Mutating a minibinder against an HPt domain-containing protein

The target is an HPt domain-containing protein from Desulfovibrionaceae.

Target sequence: MDAASIAGALGKIGYDVDLYLDLCRICLQEIPVLRERLAGCPAQGSEEVFRLAHSCKNTCGAIGADICAALCARVETAARAGDAGETGALVGELVPELVRVEATVRRVLEDPVAYGLVPPE

Starting binder, the first parent: MDEEEERERQRLRRILERLKKRVERADGPPEEIREIVAELDEYDFSVPELRDVIIKLAEKLNEQ

Predicted structure:
């Protein structure tokens, strides 16, 4: 998640910086939980992985974390197909990506200006 | 407990109303977004439900 993807997501909500930051706060409540459940999931079967990946896709998509959202969609597809090997491999890629997204979201909330998020005054 | 949840519900409803306004401006939103907006005032959503609706609506707006 970078300044260009943040700018894209911001544009979709009319450049409302405060609204975007509120979305980031909501997503930060969700991302650590989704990450932990996905990391713990090897025994839970494809249906649970599918539900977690679906929620994760929506969460990442809401704030413009598009690489992560695309990876979530690939996990969804593999889980729906019942491909346990591919699902496991993709979850192994997704968990570190969620760590990176979470860290970026925390930095955005700490210093929005560094990411081009300057409230109109 | 009920106080804290009610404050969070009201905060989430204000966020949702701002998102709803973005959808309702003279765009032609996709039918799924329109359906979400139509349901907003019909139901007394819990905190987790409000988060889910907010996230879904924001994700759908960003897909455009």

All structures and binding outcomes here are computed predictions, and none comes from a laboratory measurement.

Problem: What happens to predicted affinity when R51→M + N62→D is introduced into the binder?

Solution: Predicted affinity falls sharply. In the parent's third helix, R51 lies against target I26 and hydrogen-bonds to target Q29, while N62 touches target A9 and hydrogen-bonds to the backbone of target G61. The mutant cannot be placed reliably. Both mutations remove hydrogen-bond donors, but their effects cannot be separated.

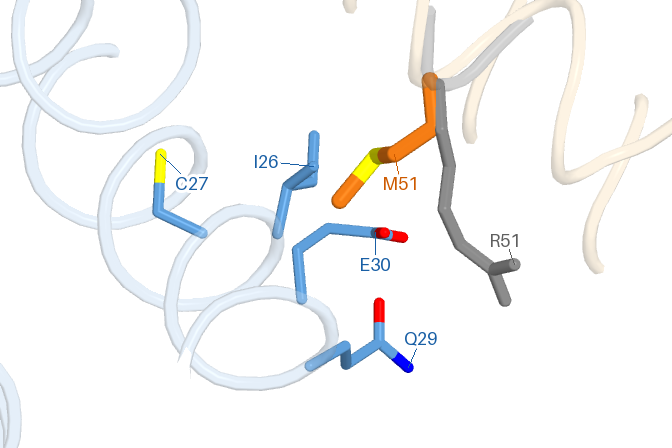
R51→M is overlaid on the parent's pose, with the old side chain gray, the new one orange and target I26, Q29 and E30 blue. Only one of the repeated predictions is pictured each time, with dashes for its possible hydrogen bonds; the description keeps to bonds found in a majority of the models.

Problem: Does R51→D + L61→Y leave the binder's predicted affinity intact?

Solution: No, predicted affinity drops steeply, and no dependable complex emerges. Aspartate shortens binder residue 51 and reverses its charge near target E30, which may repel it. Tyrosine also enlarges binder L61, which only grazes target K12 and I13, so either mutation could be responsible.

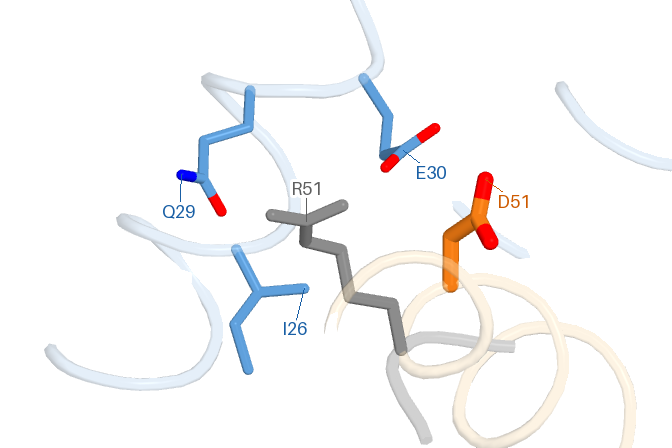
R51→D is overlaid on the parent's pose beside target I26, Q29 and E30.

Problem: Is L19→G + A58→W harmful or helpful to the modelled complex?

Solution: Very harmful in the model, with the binder's placement left uncertain. Binder L19, in the first helix, normally meets the target's own L19, and binder A58, in the third, sits against target L23 and A62. Glycine may loosen its helix, while tryptophan may crowd the interface.

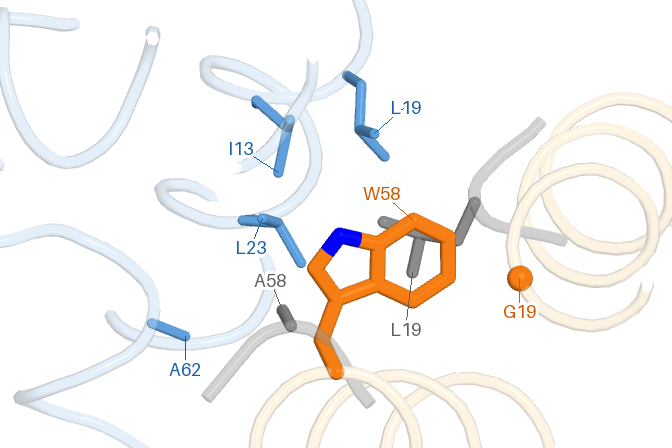
L19→G + A58→W is shown with target I13, L19, L23 and A62.

Problem: Does R51→L cost us anything in predicted binding?

Solution: Yes, much predicted binding is lost, and the mutant finds no convincing fit. This time the mutation stands alone. Leucine is hydrophobic enough to suit target I26 but cannot hydrogen-bond to target Q29, suggesting that arginine's reach and charged tip matter.

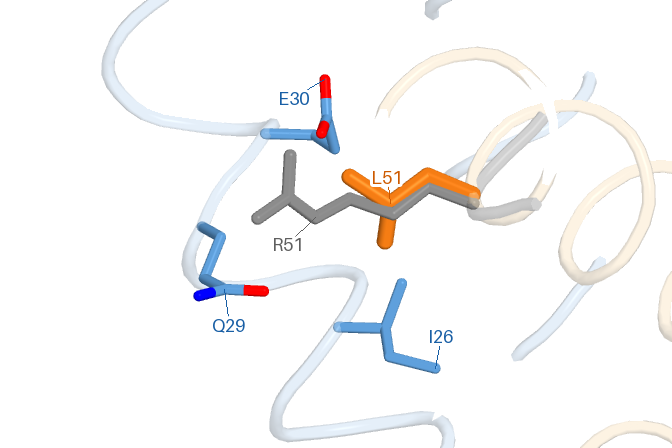
R51→L is overlaid on the parent's pose near target I26, Q29 and E30.

Problem: What happens to predicted affinity with R22→Q?

Solution: Predicted affinity rises, and this mutant becomes the parent. Binder R22, in the first helix, touches target I13 and hydrogen-bonds to its backbone. Glutamine keeps both interactions and adds a bond to the backbone of target G14, so its shorter, neutral amide seems to suit the start of this target loop.

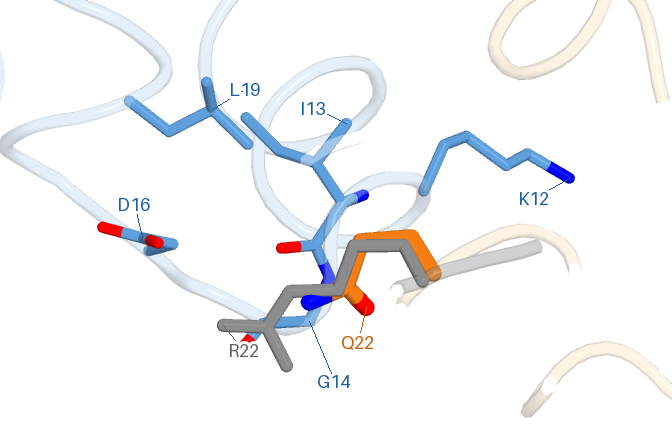
R22→Q is shown with target K12, I13 and G14.

Problem: Does I54→L leave predicted affinity intact?

Solution: No, predicted affinity drops. Binder I54, in the third helix, rests on target I26, whereas leucine only brushes target L23 and I26. Binder Q22 also loses its bond to the target I13 backbone. The two side chains are the same size, so their branching probably makes the difference.

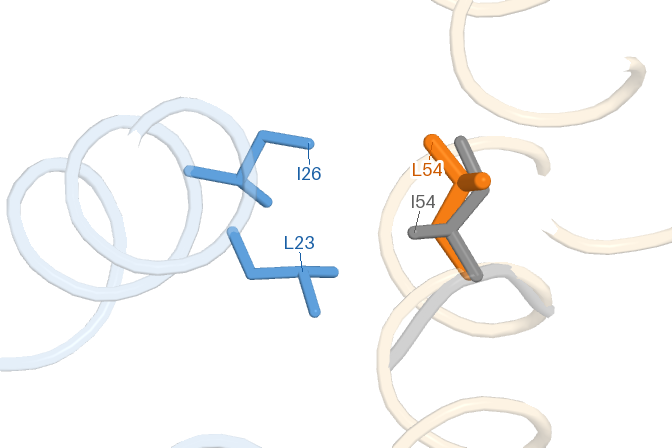
I54→L is shown beside target L23 and I26.

Problem: Is R18→K harmful or helpful to the modelled complex?

Solution: Neither; the prediction is roughly neutral, and the parent keeps R18. This first-helix arginine forms salt bridges with target D16 and D22 and touches target L19. Lysine gives up only the bridge to target D22, which therefore appears dispensable here.

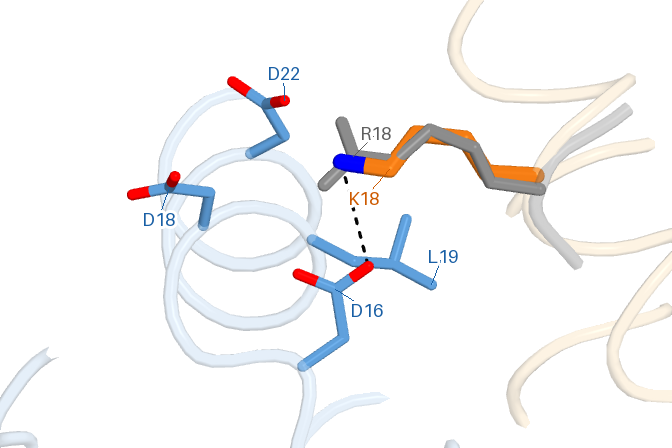
R18→K is shown with target D16, L19 and D22.

Problem: Does A58→V cost us anything in predicted binding?

Solution: Yes, the predicted loss is large. Valine still meets target L23 and A62, but hydrogen bonds disappear between binder Q22 and target G14 and between binder R51 and target Q29. Even a little extra bulk may shift the binder enough to disturb distant contacts.

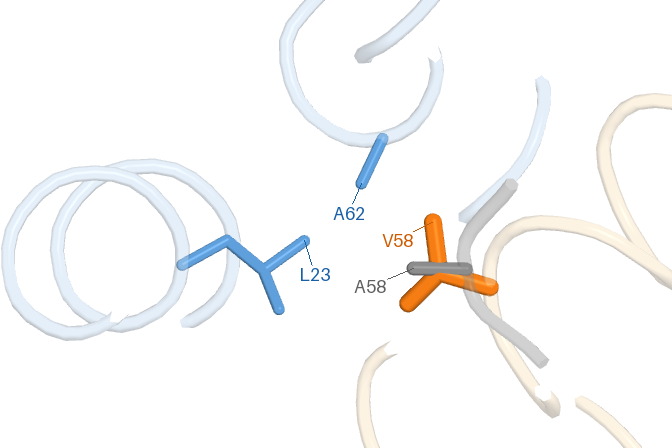
A58→V is shown beside target L23 and A62.

Problem: What happens to predicted affinity when A58→L + E59→R is introduced?

Solution: Predicted affinity falls sharply, with no trustworthy bound arrangement. Leucine may overfill the space around binder residue 58, as valine seems to. However, arginine also reverses the charge of binder E59, which lies against target N58, G61 and A62, so the blame cannot be assigned.

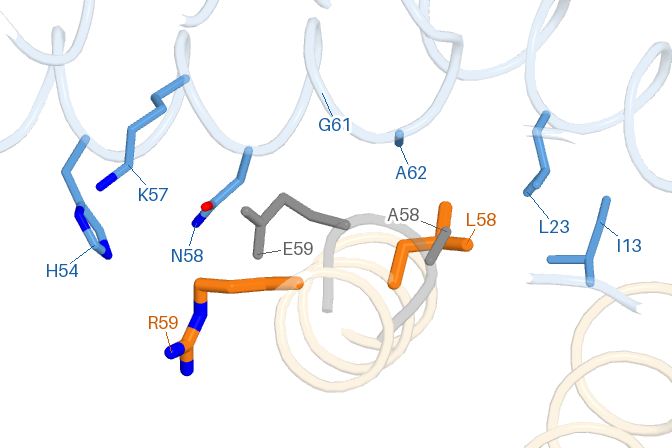
A58→L + E59→R is shown with target L23, K57, N58, G61 and A62.

Problem: Does D52→Q + N62→Q leave predicted affinity unchanged?

Solution: No, predicted affinity actually increases, and both mutations pass into the parent. Binder D52 has no stable target contact, but Q52 hydrogen-bonds to target E30. Binder Q62 trades the backbone bond with target G61 for one with target A9, and rests against target A9, K12 and A62. Extra reach may help at either third-helix position, though neither is tested alone.

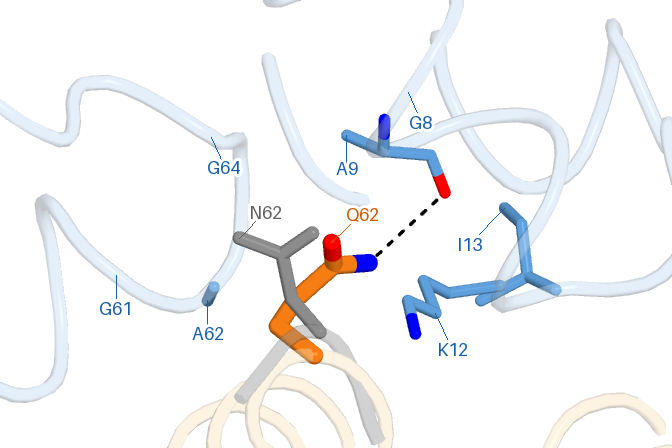
N62→Q is shown with target A9, K12, G61 and A62.

Problem: Is L19→V + L61→F harmful or helpful to the modelled complex?

Solution: It is predicted to be very harmful. Binder V19 still touches target L19, and binder F61 now leans on target K12. A backbone hydrogen bond to that lysine moves from binder Q64 to Q62, and binder Q22 loses its bond to target G14. These modest changes do not readily explain so large a decline.

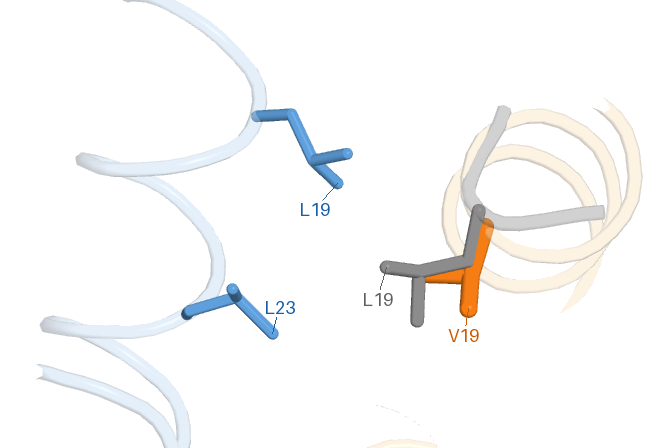
Binder L19→V is shown beside target L19 and L23.

Problem: Does A58→W on its own cost us anything in predicted binding?

Solution: Yes, predicted binding suffers greatly. Tryptophan keeps target L23 and A62 and also reaches target Y20, C27 and I63. Meanwhile binder L19 slips from target L19 to L23, and binder E59 leaves target G61. The large ring apparently makes its new contacts at the expense of the overall fit.

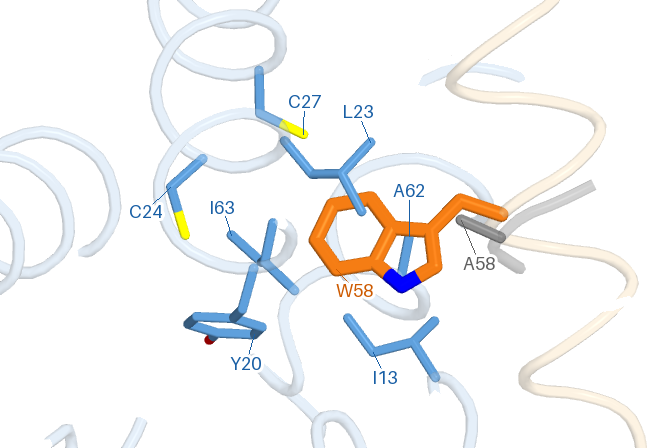
A58→W is shown among target Y20, L23, C27, A62 and I63.

Problem: What happens to predicted affinity with I55→L + K56→I + E59→N?

Solution: Predicted affinity rises, making this third-helix mutant the parent. Binder L55 keeps target I26 and T59 and exchanges target N58 for A62. Binder I56 settles against target N58, which the lysine hardly reaches, and binder N59 gains a hydrogen bond to the same residue. A closer fit around target N58 may explain the gain, which belongs to the mutations as a group.

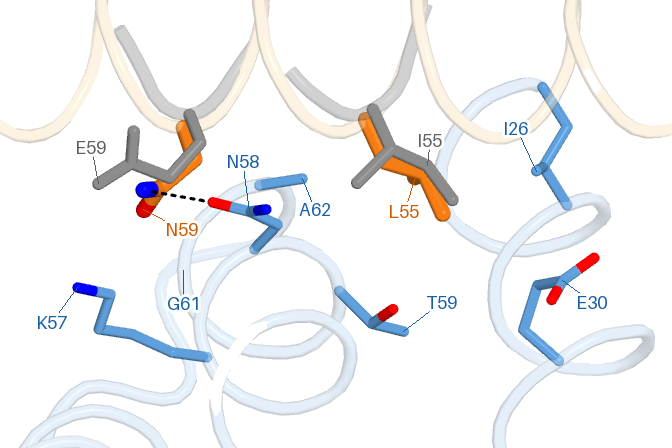
I55→L + E59→N is shown with target I26, N58, T59, G61 and A62.

Problem: Does E3→P + V37→L + P48→S leave predicted affinity intact?

Solution: Yes, predicted affinity is about the same, and the parent stays unchanged. These positions lie in the binder's first, second and third helices, respectively. None makes a lasting target contact before or after mutation, which probably explains their tolerance.

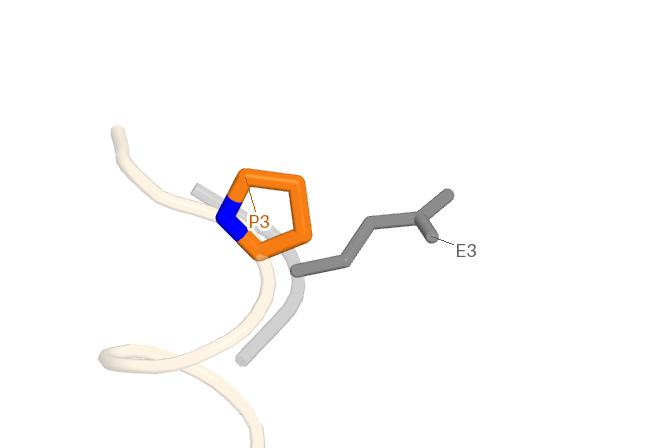
E3→P is shown with no target residue close enough to draw.

Problem: Is R11→G + R51→L + L55→Q harmful or helpful to the modelled complex?

Solution: Very harmful by prediction, with no reliable docking. R51→L, already damaging alone, again removes the group that bonds to target Q29. Glycine may also destabilize the first helix, where binder R11 skims target D22, and glutamine makes binder residue 55 polar beside the hydrophobic target I26.

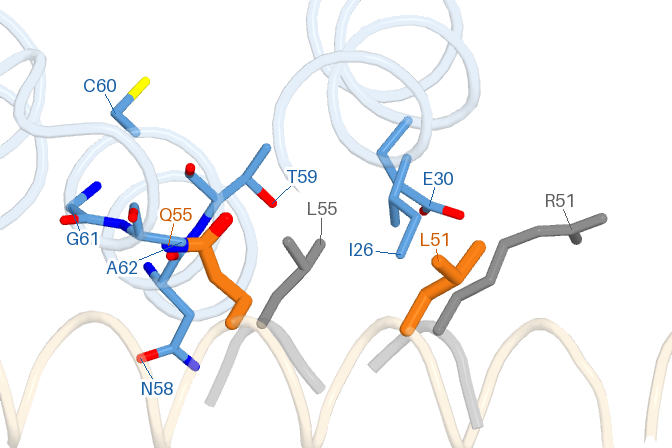
R51→L + L55→Q is overlaid on the parent's pose near target I26, E30, T59 and A62.

Problem: Does L12→F + R18→K + L55→R cost us anything in predicted binding?

Solution: Yes, predicted binding weakens. Binder F12 preserves the first helix's contact with target I26, and binder K18 again lacks the bridge to target D22. Binder R55 hydrogen-bonds to target S55 and T59, but binder Q52 loses its bond to target E30 and binder I56 leaves target N58. Since R18→K alone is neutral in an earlier parent, the other mutations are likelier causes.

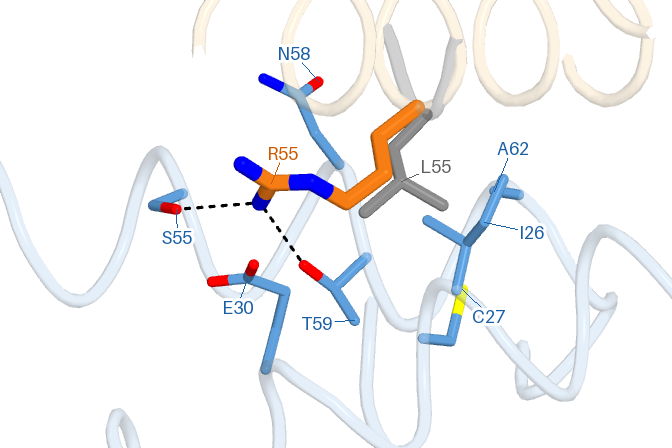
L55→R is shown with target I26, E30, S55, N58 and T59.

Problem: What happens to predicted affinity when Q22→E + I54→Y is introduced?

Solution: Predicted affinity falls steeply, and the binder's position becomes uncertain. Glutamate cannot donate a hydrogen bond to the backbone of target G14 as glutamine can. Tyrosine may also be too bulky where binder I54 meets target I26. Either or both could contribute.

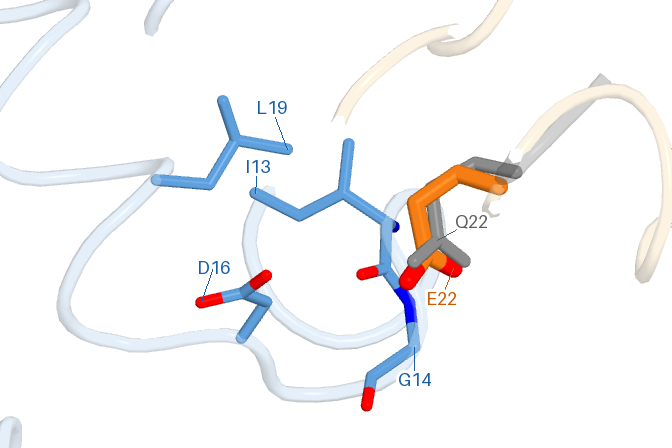
Q22→E is shown with target I13, G14, D16 and L19.

Problem: Does Q62→D leave predicted affinity intact?

Solution: No, predicted affinity drops sharply. Binder Q62 bonds to the backbone of target A9 and nestles against target A9, K12, G61 and A62, whereas aspartate touches only the lysine. Binder Q64 also loses its backbone bond to target K12. Aspartate probably lacks both the reach and the donor group needed, despite the attractive positive charge nearby.

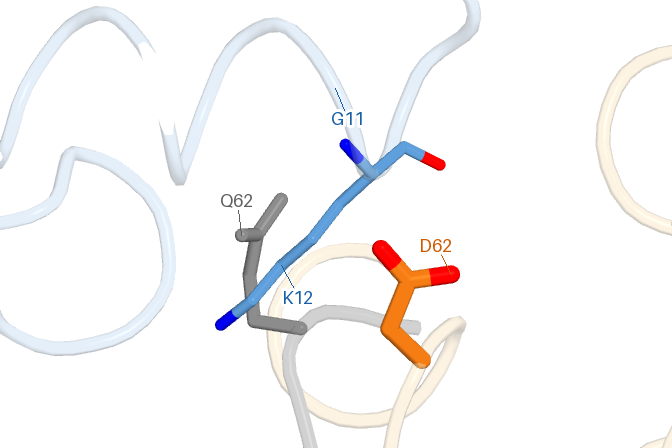
Q62→D is shown near target G11 and K12, with the parent overlaid on the mutant's pose.

The best design overall carries R22→Q + D52→Q + I55→L + K56→I + E59→N + N62→Q. It is predicted to bind far better than the starting binder, and its interface is modelled with confidence.

Final binder: MDEEEERERQRLRRILERLKKQVERADGPPEEIREIVAELDEYDFSVPELRQVILILANKLQEQ

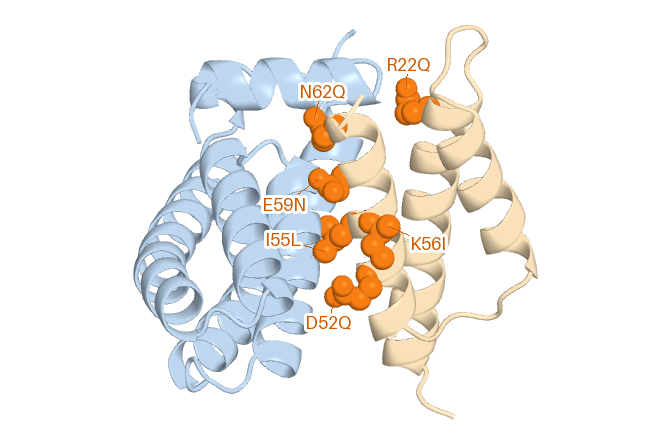
The final complex is shown with the target pale blue, the binder pale orange and side chains that differ from the start as orange spheres.

Against this target, the predictions favor a hydrophobic center ringed by polar contacts, supplied by the binder's first and third helices. Binder L12, I15, I54 and L55 gather around target I26, with isoleucine preferred to leucine at 54. Binder residue 58 does best as a small alanine against target L23 and A62.

Around that center, the predictions favor arginine at binder position 51 for target Q29, and either arginine or lysine at binder position 18 for target D16. Glutamine suits binder positions 22 and 62, where it can bond to the target backbone. Binder Q52 beside target E30, and binder I56 and N59 beside target N58, are also favored, though only tested in combination.

The predictions argue against enlarging binder A58, replacing binder R51 with a shorter hydrophobic or acidic residue, and putting aspartate at binder position 62. Glutamate at binder position 22 is suspect too, on less direct evidence, as is any added bulk that gains contacts while displacing existing ones.